Q: The target is the ImmA/IrrE family metallo-endopeptidase from Turicibacter sanguinis: MKVNRLDNFISNIYKNLNILHINELNIEQLGKAFKVPICYTELGSAYIRQNVRCVILVDSTKELHLQKEEFYHELSHFILDHHLCDNKMLIDYFEAKADNLVPYLAIPLHMLNECDLKSPFVVQELSQSFGVSYDLVFKRLEQIKLYSKE

The starting minibinder is: MEYISLEEIMKKLDSSESFREFIKTFNISFHSRRSKNFPNPSDSTRRILAKMVYQALKLFAKQ

Predicted structure:
Amino acid sequence: MKVNRLDNFISNIYKNLNILHINELNIEQLGKAFKVPICYTELGSAYIRQNVRCVILVDSTKELHLQKEEFYHELSHFILDHHLCDNKMLIDYFEAKADNLVPYLAIPLHMLNECDLKSPFVVQELSQSFGVSYDLVFKRLEQIKLYSKE
Amino acid sequence: MEYISLEEIMKKLDSSESFREFIKTFNISFHSRRSKNFPNPSDSTRRILAKMVYQALKLFAKQ
Repeated sequence: MKVNRLDNFISNIYKNLNILHINELNIEQLGKAFKVPICYTELGSAYIRQNVRCVILVDSTKELHLQKEEFYHELSHFILDHHLCDNKMLIDYFEAKADNLVPYLAIPLHMLNECDLKSPFVVQELSQSFGVSYDLVFKRLEQIKLYSKE
Repeated sequence: MEYISLEEIMKKLDSSESFREFIKTFNISFHSRRSKNFPNPSDSTRRILAKMVYQALKLFAKQ
């Protein structure tokens, strides 16, 4: 399997925090590991920072898989240390960068050994195991590609 | 420990030219997949975003 820079970047962060297995990949355990306060609210998901203080808001009105995907997006802002910005073009850039991290956070490289990537039902199985949408699984599988051509 | 009421938040919001100017008053960074209306969110959207800021500021005041 070919490994890109984001695969190693995210998996190393998770490993340093002792997040090693699929069953540890949930909002509560991630909030504790990253030491980021989590607040569920019906108002919507966001990452909000003031100086050294921050919070991730998670939209409690969404189904669990959507809550998890929105959480990963906001966690990406935390990991990338996104700051206050007055420039609309830079704001759009920050949102795009956060979106790019989501598939790696949701289905990290070091947890793929718990998966059968050759299964004819791989999309459904990954969606169920990692608690994310089929669209996200498709995107992640495109990133992974086939491993060795041997 | 500083506390700001929701009423004060909404007065600040109403007096701000944009949501972006509003959050600068509090020196906060606000990021969300759904907050893409940087220059001109609808009035109902502005009020929801301001309530999210209020929730964050309450949490920060307790720390």

A: All structures and binding effects here are computed predictions that experiments would have to confirm.

Q: Would the binder mutant p.Phe26Tyr + p.Met52Gln bind less well than the incumbent, our best design so far?

A: No, it is predicted to bind about as well, so the starting design stays. Position 26 bonds to target Gln50 through its backbone, which either ring allows. In helix 4, Met52 lies against target Leu43, Gly44 and Leu57. Gln keeps both leucine contacts and hydrogen-bonds to the backbone of Leu43 and Gly44, perhaps offsetting its greater polarity.

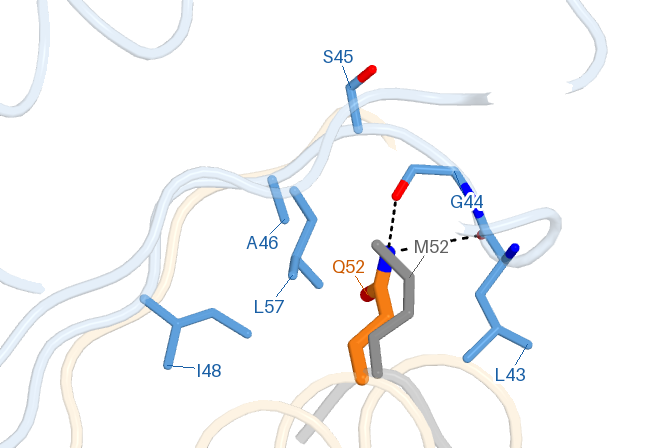
p.Met52Gln near target Leu43, Gly44 and Leu57, with the old side chain gray, the new one orange and target residues blue. Here and below, any dashes link polar atoms that lie close in one sampled model; the text counts only contacts that most of the models share.

Q: Would p.Ile23Leu + p.Asn37Asp help or hurt the interaction?

A: Help, by prediction, and this becomes the incumbent. In helix 2, Ile23 only grazes target Leu84, whereas Leu settles against it. Position 37 has no lasting contact either way. Binder His31 gains a hydrogen bond to the target's His82 backbone, while binder Lys24 loses its salt bridge to target Asp86. Better nonpolar packing is a plausible cause, though neither mutation appears alone.

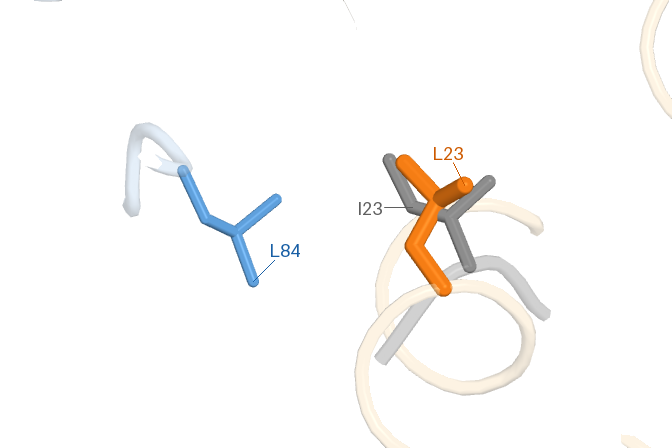
p.Ile23Leu beside target Leu84.

Q: Rank p.Ile28Trp + p.Ala56Met against the incumbent: which binds more strongly?

A: The incumbent is predicted to be far stronger, and the mutant cannot be placed reliably on the target. Binder Ile28, in a loop, rests on target Gln50, and binder Ala56, in helix 4, on target Ile48. Both replacements are larger, so crowding at either site could be responsible.

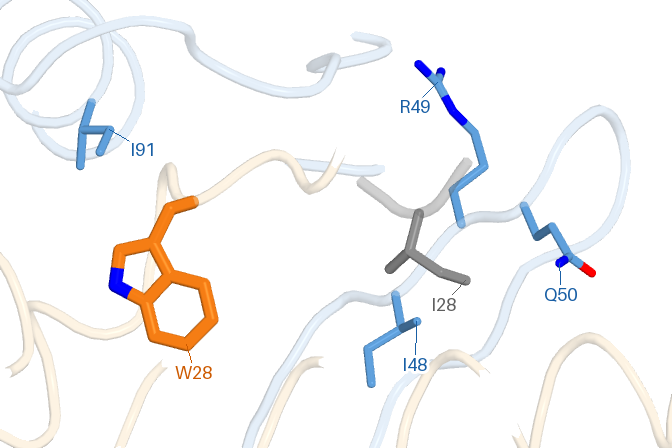
p.Ile28Trp laid onto the earlier design's pose, near target Ile48, Arg49 and Gln50.

Q: Does p.Met1Leu + p.Phe30Ile retain, exceed or fall short of the incumbent's binding?

A: It retains it in the prediction, and is not adopted. Position 1 only skims target Arg53 before and after. In the binder's strand, Ile30 meets target Ile48 as Phe did, suggesting that this nonpolar contact needs no aromatic ring.

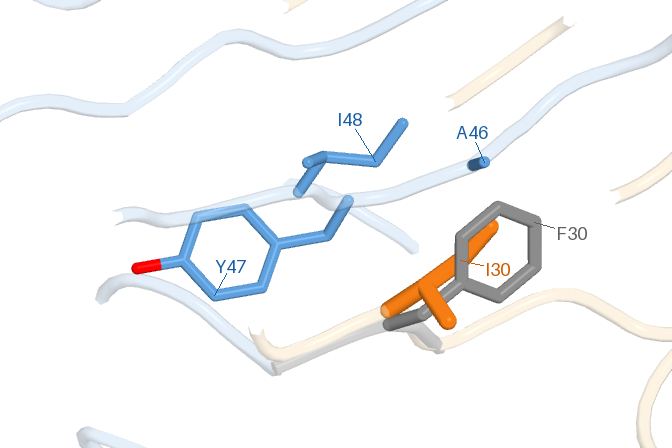
p.Phe30Ile beside target Ala46, Tyr47 and Ile48.

Q: Is the effect of p.Arg20Leu + p.Ala56Lys on affinity positive, negative or null?

A: Strongly negative, as computed, with no dependable binding arrangement. In the incumbent, Arg20 of helix 2 touches target Leu84, and Ala56 touches target Ile48. Lysine would bring length and charge to that nonpolar spot. Both mutants that enlarge Ala56 fare badly, which suggests limited room, although each carries another mutation.

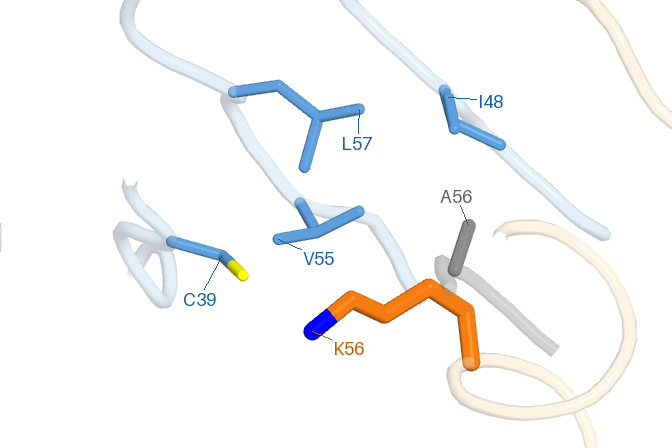
p.Ala56Lys among target Cys39, Ile48, Val55 and Leu57.

Q: Would p.Arg20Trp + p.His31Ala bind less well than the incumbent?

A: No, about as well by prediction, so the incumbent stays. Trp20 extends beyond target Leu84 to Cys85, Asp86 and Ile91. In the strand, Ala31 keeps the backbone pairing with target Tyr47 and contact with His77, but gives up the histidine's links to target His82 and His83. A gain at one site may mask a loss at the other.

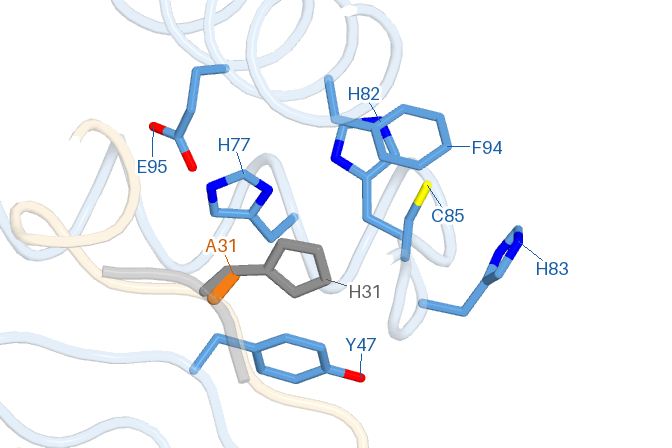
p.His31Ala near target Tyr47, His77, His82 and His83.

Q: Would p.His31Phe + p.Leu59Ile help or hurt?

A: It is expected to help, and both mutations carry forward. Phe31 gives up hydrogen bonds to the target's His82 and His83 backbone, but nestles among Tyr47, His77, His82, His83 and Phe94. That ring-lined site seems suited to a nonpolar aromatic. In helix 4, Ile59 keeps target Val55 and exchanges Pro37 for Cys39. The binder's Lys24 salt bridge also returns, so the credit cannot be assigned to one change.

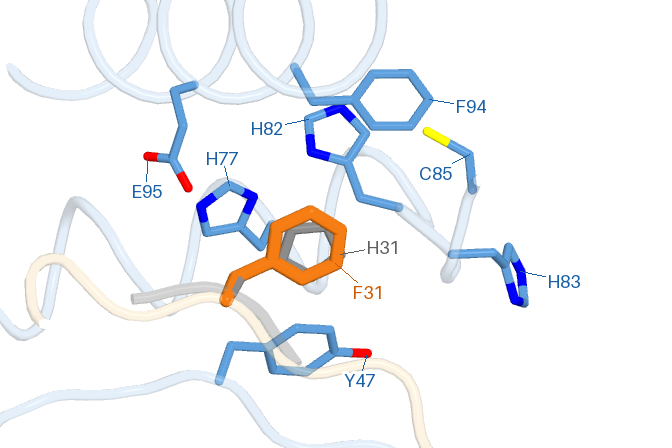
p.His31Phe among target Tyr47, His77, His82, His83 and Phe94.

Q: Which binds more strongly, p.Arg20Met + p.Phe30Ile or the incumbent?

A: The mutant appears stronger in the model and takes over. Arg20 had a salt bridge to target Asp86 and a hydrogen bond to the Cys85 backbone. Met instead lies along Leu84, Cys85 and Asp86. Ile30 adds target Ala46 to its Ile48 contact, and binder Phe31 and Phe38 now reach target Leu84. Nonpolar cover may be worth more here than exposed charge pairs. The earlier neutral mutant containing Ile30 hints that Met20 matters, but its background differs.

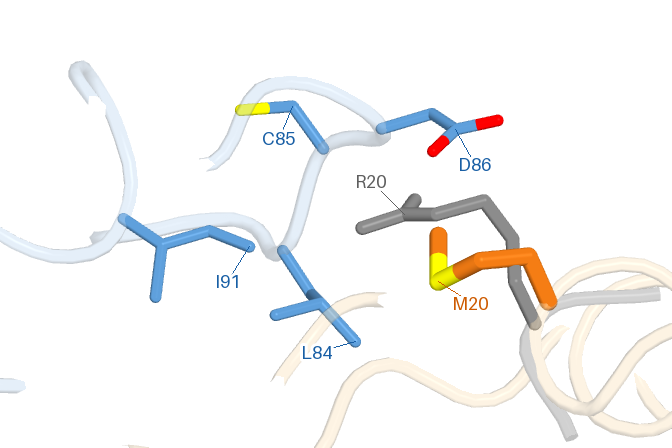
p.Arg20Met beside target Leu84, Cys85 and Asp86.

Q: Does p.Met10Glu + p.Lys36Arg retain, exceed or fall short of the incumbent's binding?

A: It retains the predicted binding, and neither mutation is kept. Position 10, in helix 1, has no persistent target contact. In helix 3, Arg36 preserves the backbone hydrogen bond to target Lys88 and adds a salt bridge to Glu95. Competition from water may limit that bridge's value.

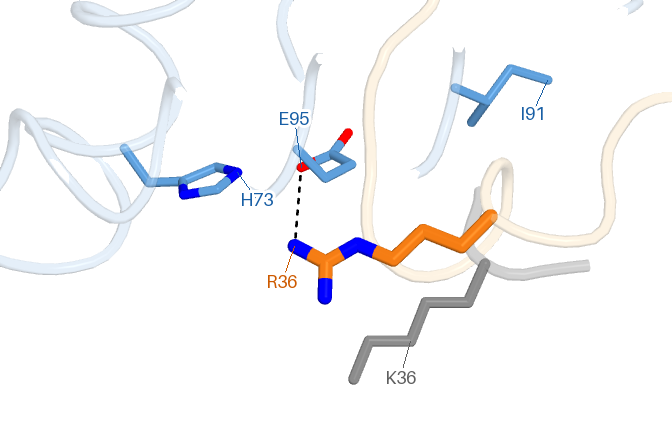
p.Lys36Arg near target His73, Ile91 and Glu95.

Q: Is the effect of p.Lys36Glu + p.Val53Ile positive, negative or null?

A: Null, as computed, leaving the incumbent in place. Glu36 loses the backbone bond and only brushes target Lys88. Position 53, in helix 4, hardly reaches target Ile48 with either side chain. With Lys, Arg and Glu all tolerated, charge at 36 seems unimportant.

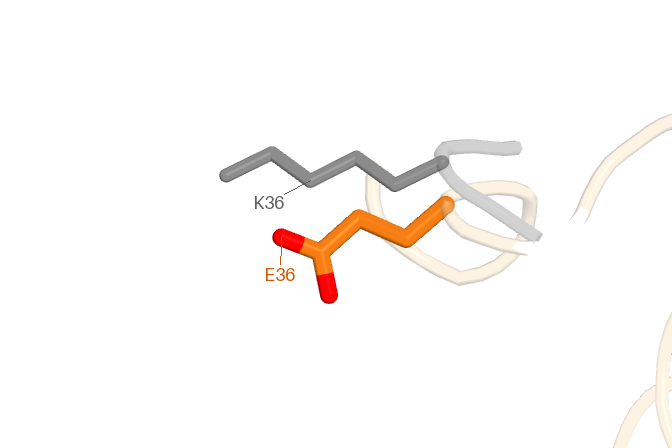
p.Lys36Glu, with no target residue close enough to be drawn.

Q: Would p.Arg33Glu + p.Ala61Leu bind less well than the incumbent?

A: No, predicted binding is similar, and the incumbent stays. Arg33, in helix 3, only skims target Ser45 and Glu70. Glu33 puts a like charge near Glu70 without evident cost, perhaps because water screens it. Leu61, in helix 4, loses alanine's marginal contact with target Arg53.

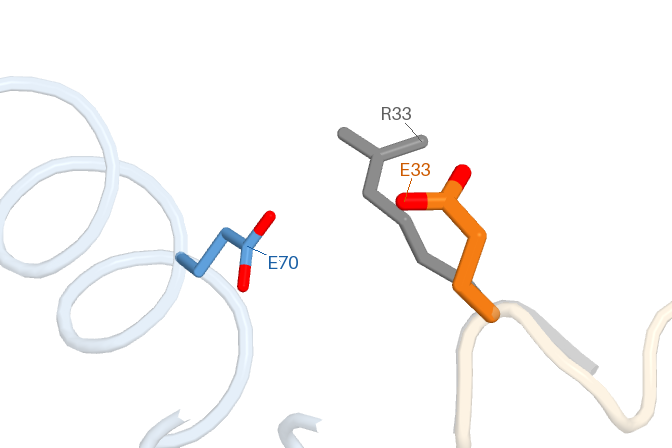
p.Arg33Glu near target Glu70.

Q: Would p.Met20Arg + p.Ser29Ala help or hurt?

A: Hurt, according to the prediction. Arg20 regains its salt bridge to target Asp86 but leaves Leu84 and Cys85. In the strand, Ala29 still pairs with the target's Arg49 backbone and touches Leu84, but lacks the hydroxyl to bond with the Leu84 backbone. Either loss could matter, and the result fits a preference for nonpolar cover at 20.

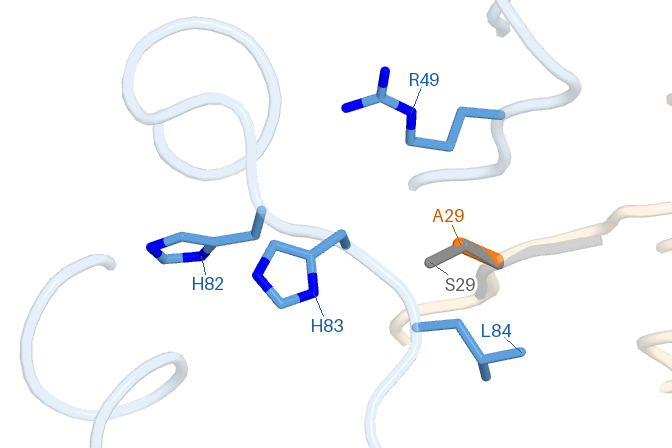
p.Ser29Ala near target Arg49, His83 and Leu84.

Q: Rank p.Arg33Lys + p.Met52Arg against the incumbent.

A: The incumbent is predicted to bind more strongly. Lys33 forms a salt bridge with target Glu70 but approaches the like charge of target Lys62. Arg52 keeps methionine's contacts and bonds to the target's Leu43 backbone, yet brings a charge beside two leucines, which may be costly. Binder Ser32 and Arg34 also lose hydrogen bonds to the backbone of target Ser45 and Leu43, respectively.

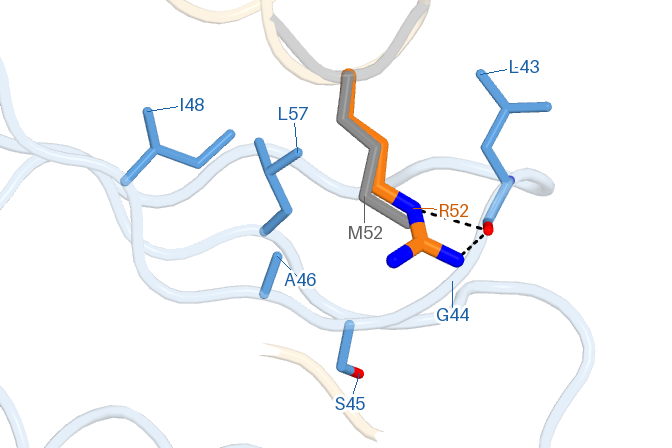
p.Met52Arg beside target Leu43, Gly44 and Leu57.

Q: Does p.Arg34Ile + p.Phe60Tyr retain, exceed or fall short of the incumbent's binding?

A: It falls short in the prediction. Ile34, in helix 3, loses arginine's hydrogen bond to the target's Leu43 backbone and finds no replacement. In helix 4, Tyr60 stays against target Gln50, Arg53, Cys54 and Val55, trading contact with Arg49 for a bond to the Ile48 backbone. The lost arginine bond or the cost of burying a hydroxyl could explain the decline.

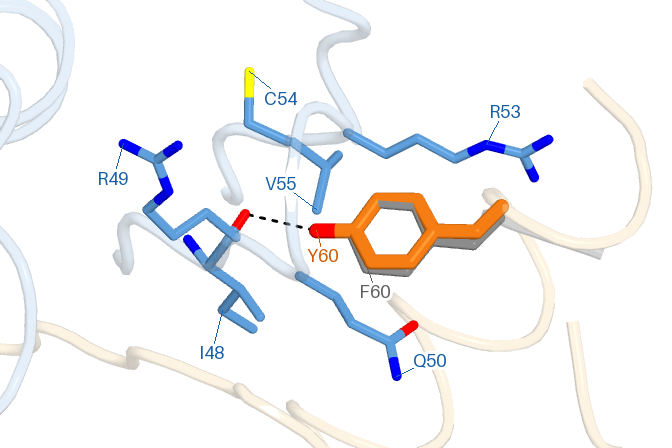
p.Phe60Tyr among target Ile48, Arg49, Gln50, Arg53, Cys54 and Val55.

Q: Is the effect of p.Phe31Ser + p.Gln63Met positive, negative or null?

A: Negative, as modelled. Ser31 keeps the backbone pairing with target Tyr47 and touches His77, but no longer reaches His82, His83, Leu84 or Phe94. Terminal Met63 makes firmer contact with target Pro37 and Arg53 than Gln did. The vacated aromatic site is the likelier cause. Alanine's earlier tolerance at 31 is compatible, since it replaced His and came with Trp20.

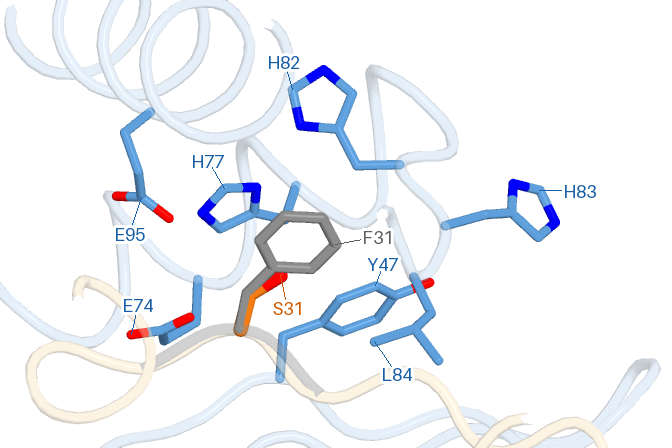
p.Phe31Ser near target Tyr47, His77, His82, His83 and Leu84.

Q: Would p.Lys51His + p.Met52Phe bind less well than the incumbent?

A: Yes, far less well by prediction. In helix 4, His51 touches target Leu43 as Lys did. Phe52 keeps target Leu43 and Gly44 but exchanges Leu57 for Ala46, while binder Ile28 and Ile30 lose contact with target Ile48 and Ala46, respectively. A rigid ring may fit poorly where flexible Met and Gln are accepted. Those losses also occur in a neutral mutant, however, so the contacts do not explain the size of the drop.

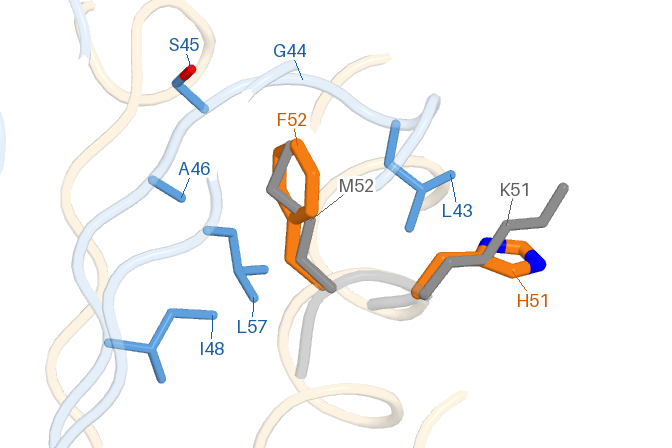
p.Lys51His + p.Met52Phe near target Leu43, Gly44, Ala46 and Leu57.

Q: Which design is best overall?

A: The one carrying p.Arg20Met + p.Ile23Leu + p.Phe30Ile + p.His31Phe + p.Asn37Asp + p.Leu59Ile. It has a confidently modelled interface and is predicted to bind far better than the start.

Its sequence is: MEYISLEEIMKKLDSSESFMEFLKTFNISIFSRRSKDFPNPSDSTRRILAKMVYQALKIFAKQ

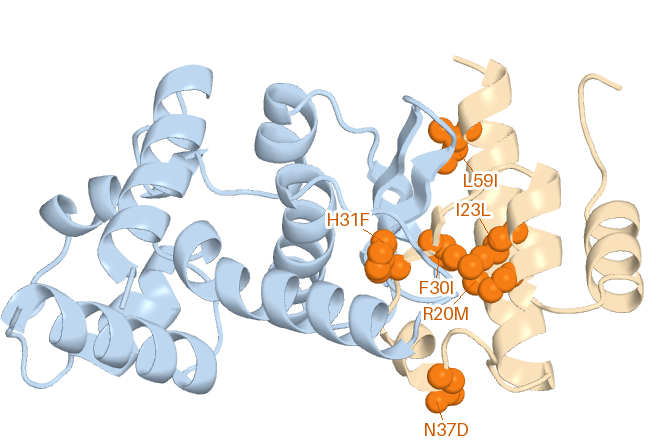
The final complex, with the target pale blue, the binder pale orange and side chains that differ from the start as orange spheres.

Q: What does this target want from a binder?

A: The predictions favor a strand at binder positions 29 to 31 that pairs with the backbone of target Arg49 and Tyr47, surrounded by well-fitted nonpolar side chains. That means Phe31 among the target's histidines and Phe94, Ile or Phe at 30 against target Ile48, and Met20 along target Leu84 to Asp86. In helix 4, they favor flexible, uncharged Met52 by target Leu43 and Leu57, small Ala56 over target Ile48, Ile59 by target Cys39, and Phe60 against target Val55 and its neighbors. Binder Ser29 and Arg34 seem worth keeping for their bonds to the target's backbone.

Since the mutations come in pairs, individual preferences remain inferences. The predictions argue against enlarging binder positions 28 or 56, placing a ring or positive charge at 52, or shrinking Phe31 to Ser. New salt bridges from positions 33 and 36 bring no predicted gain in these mutants.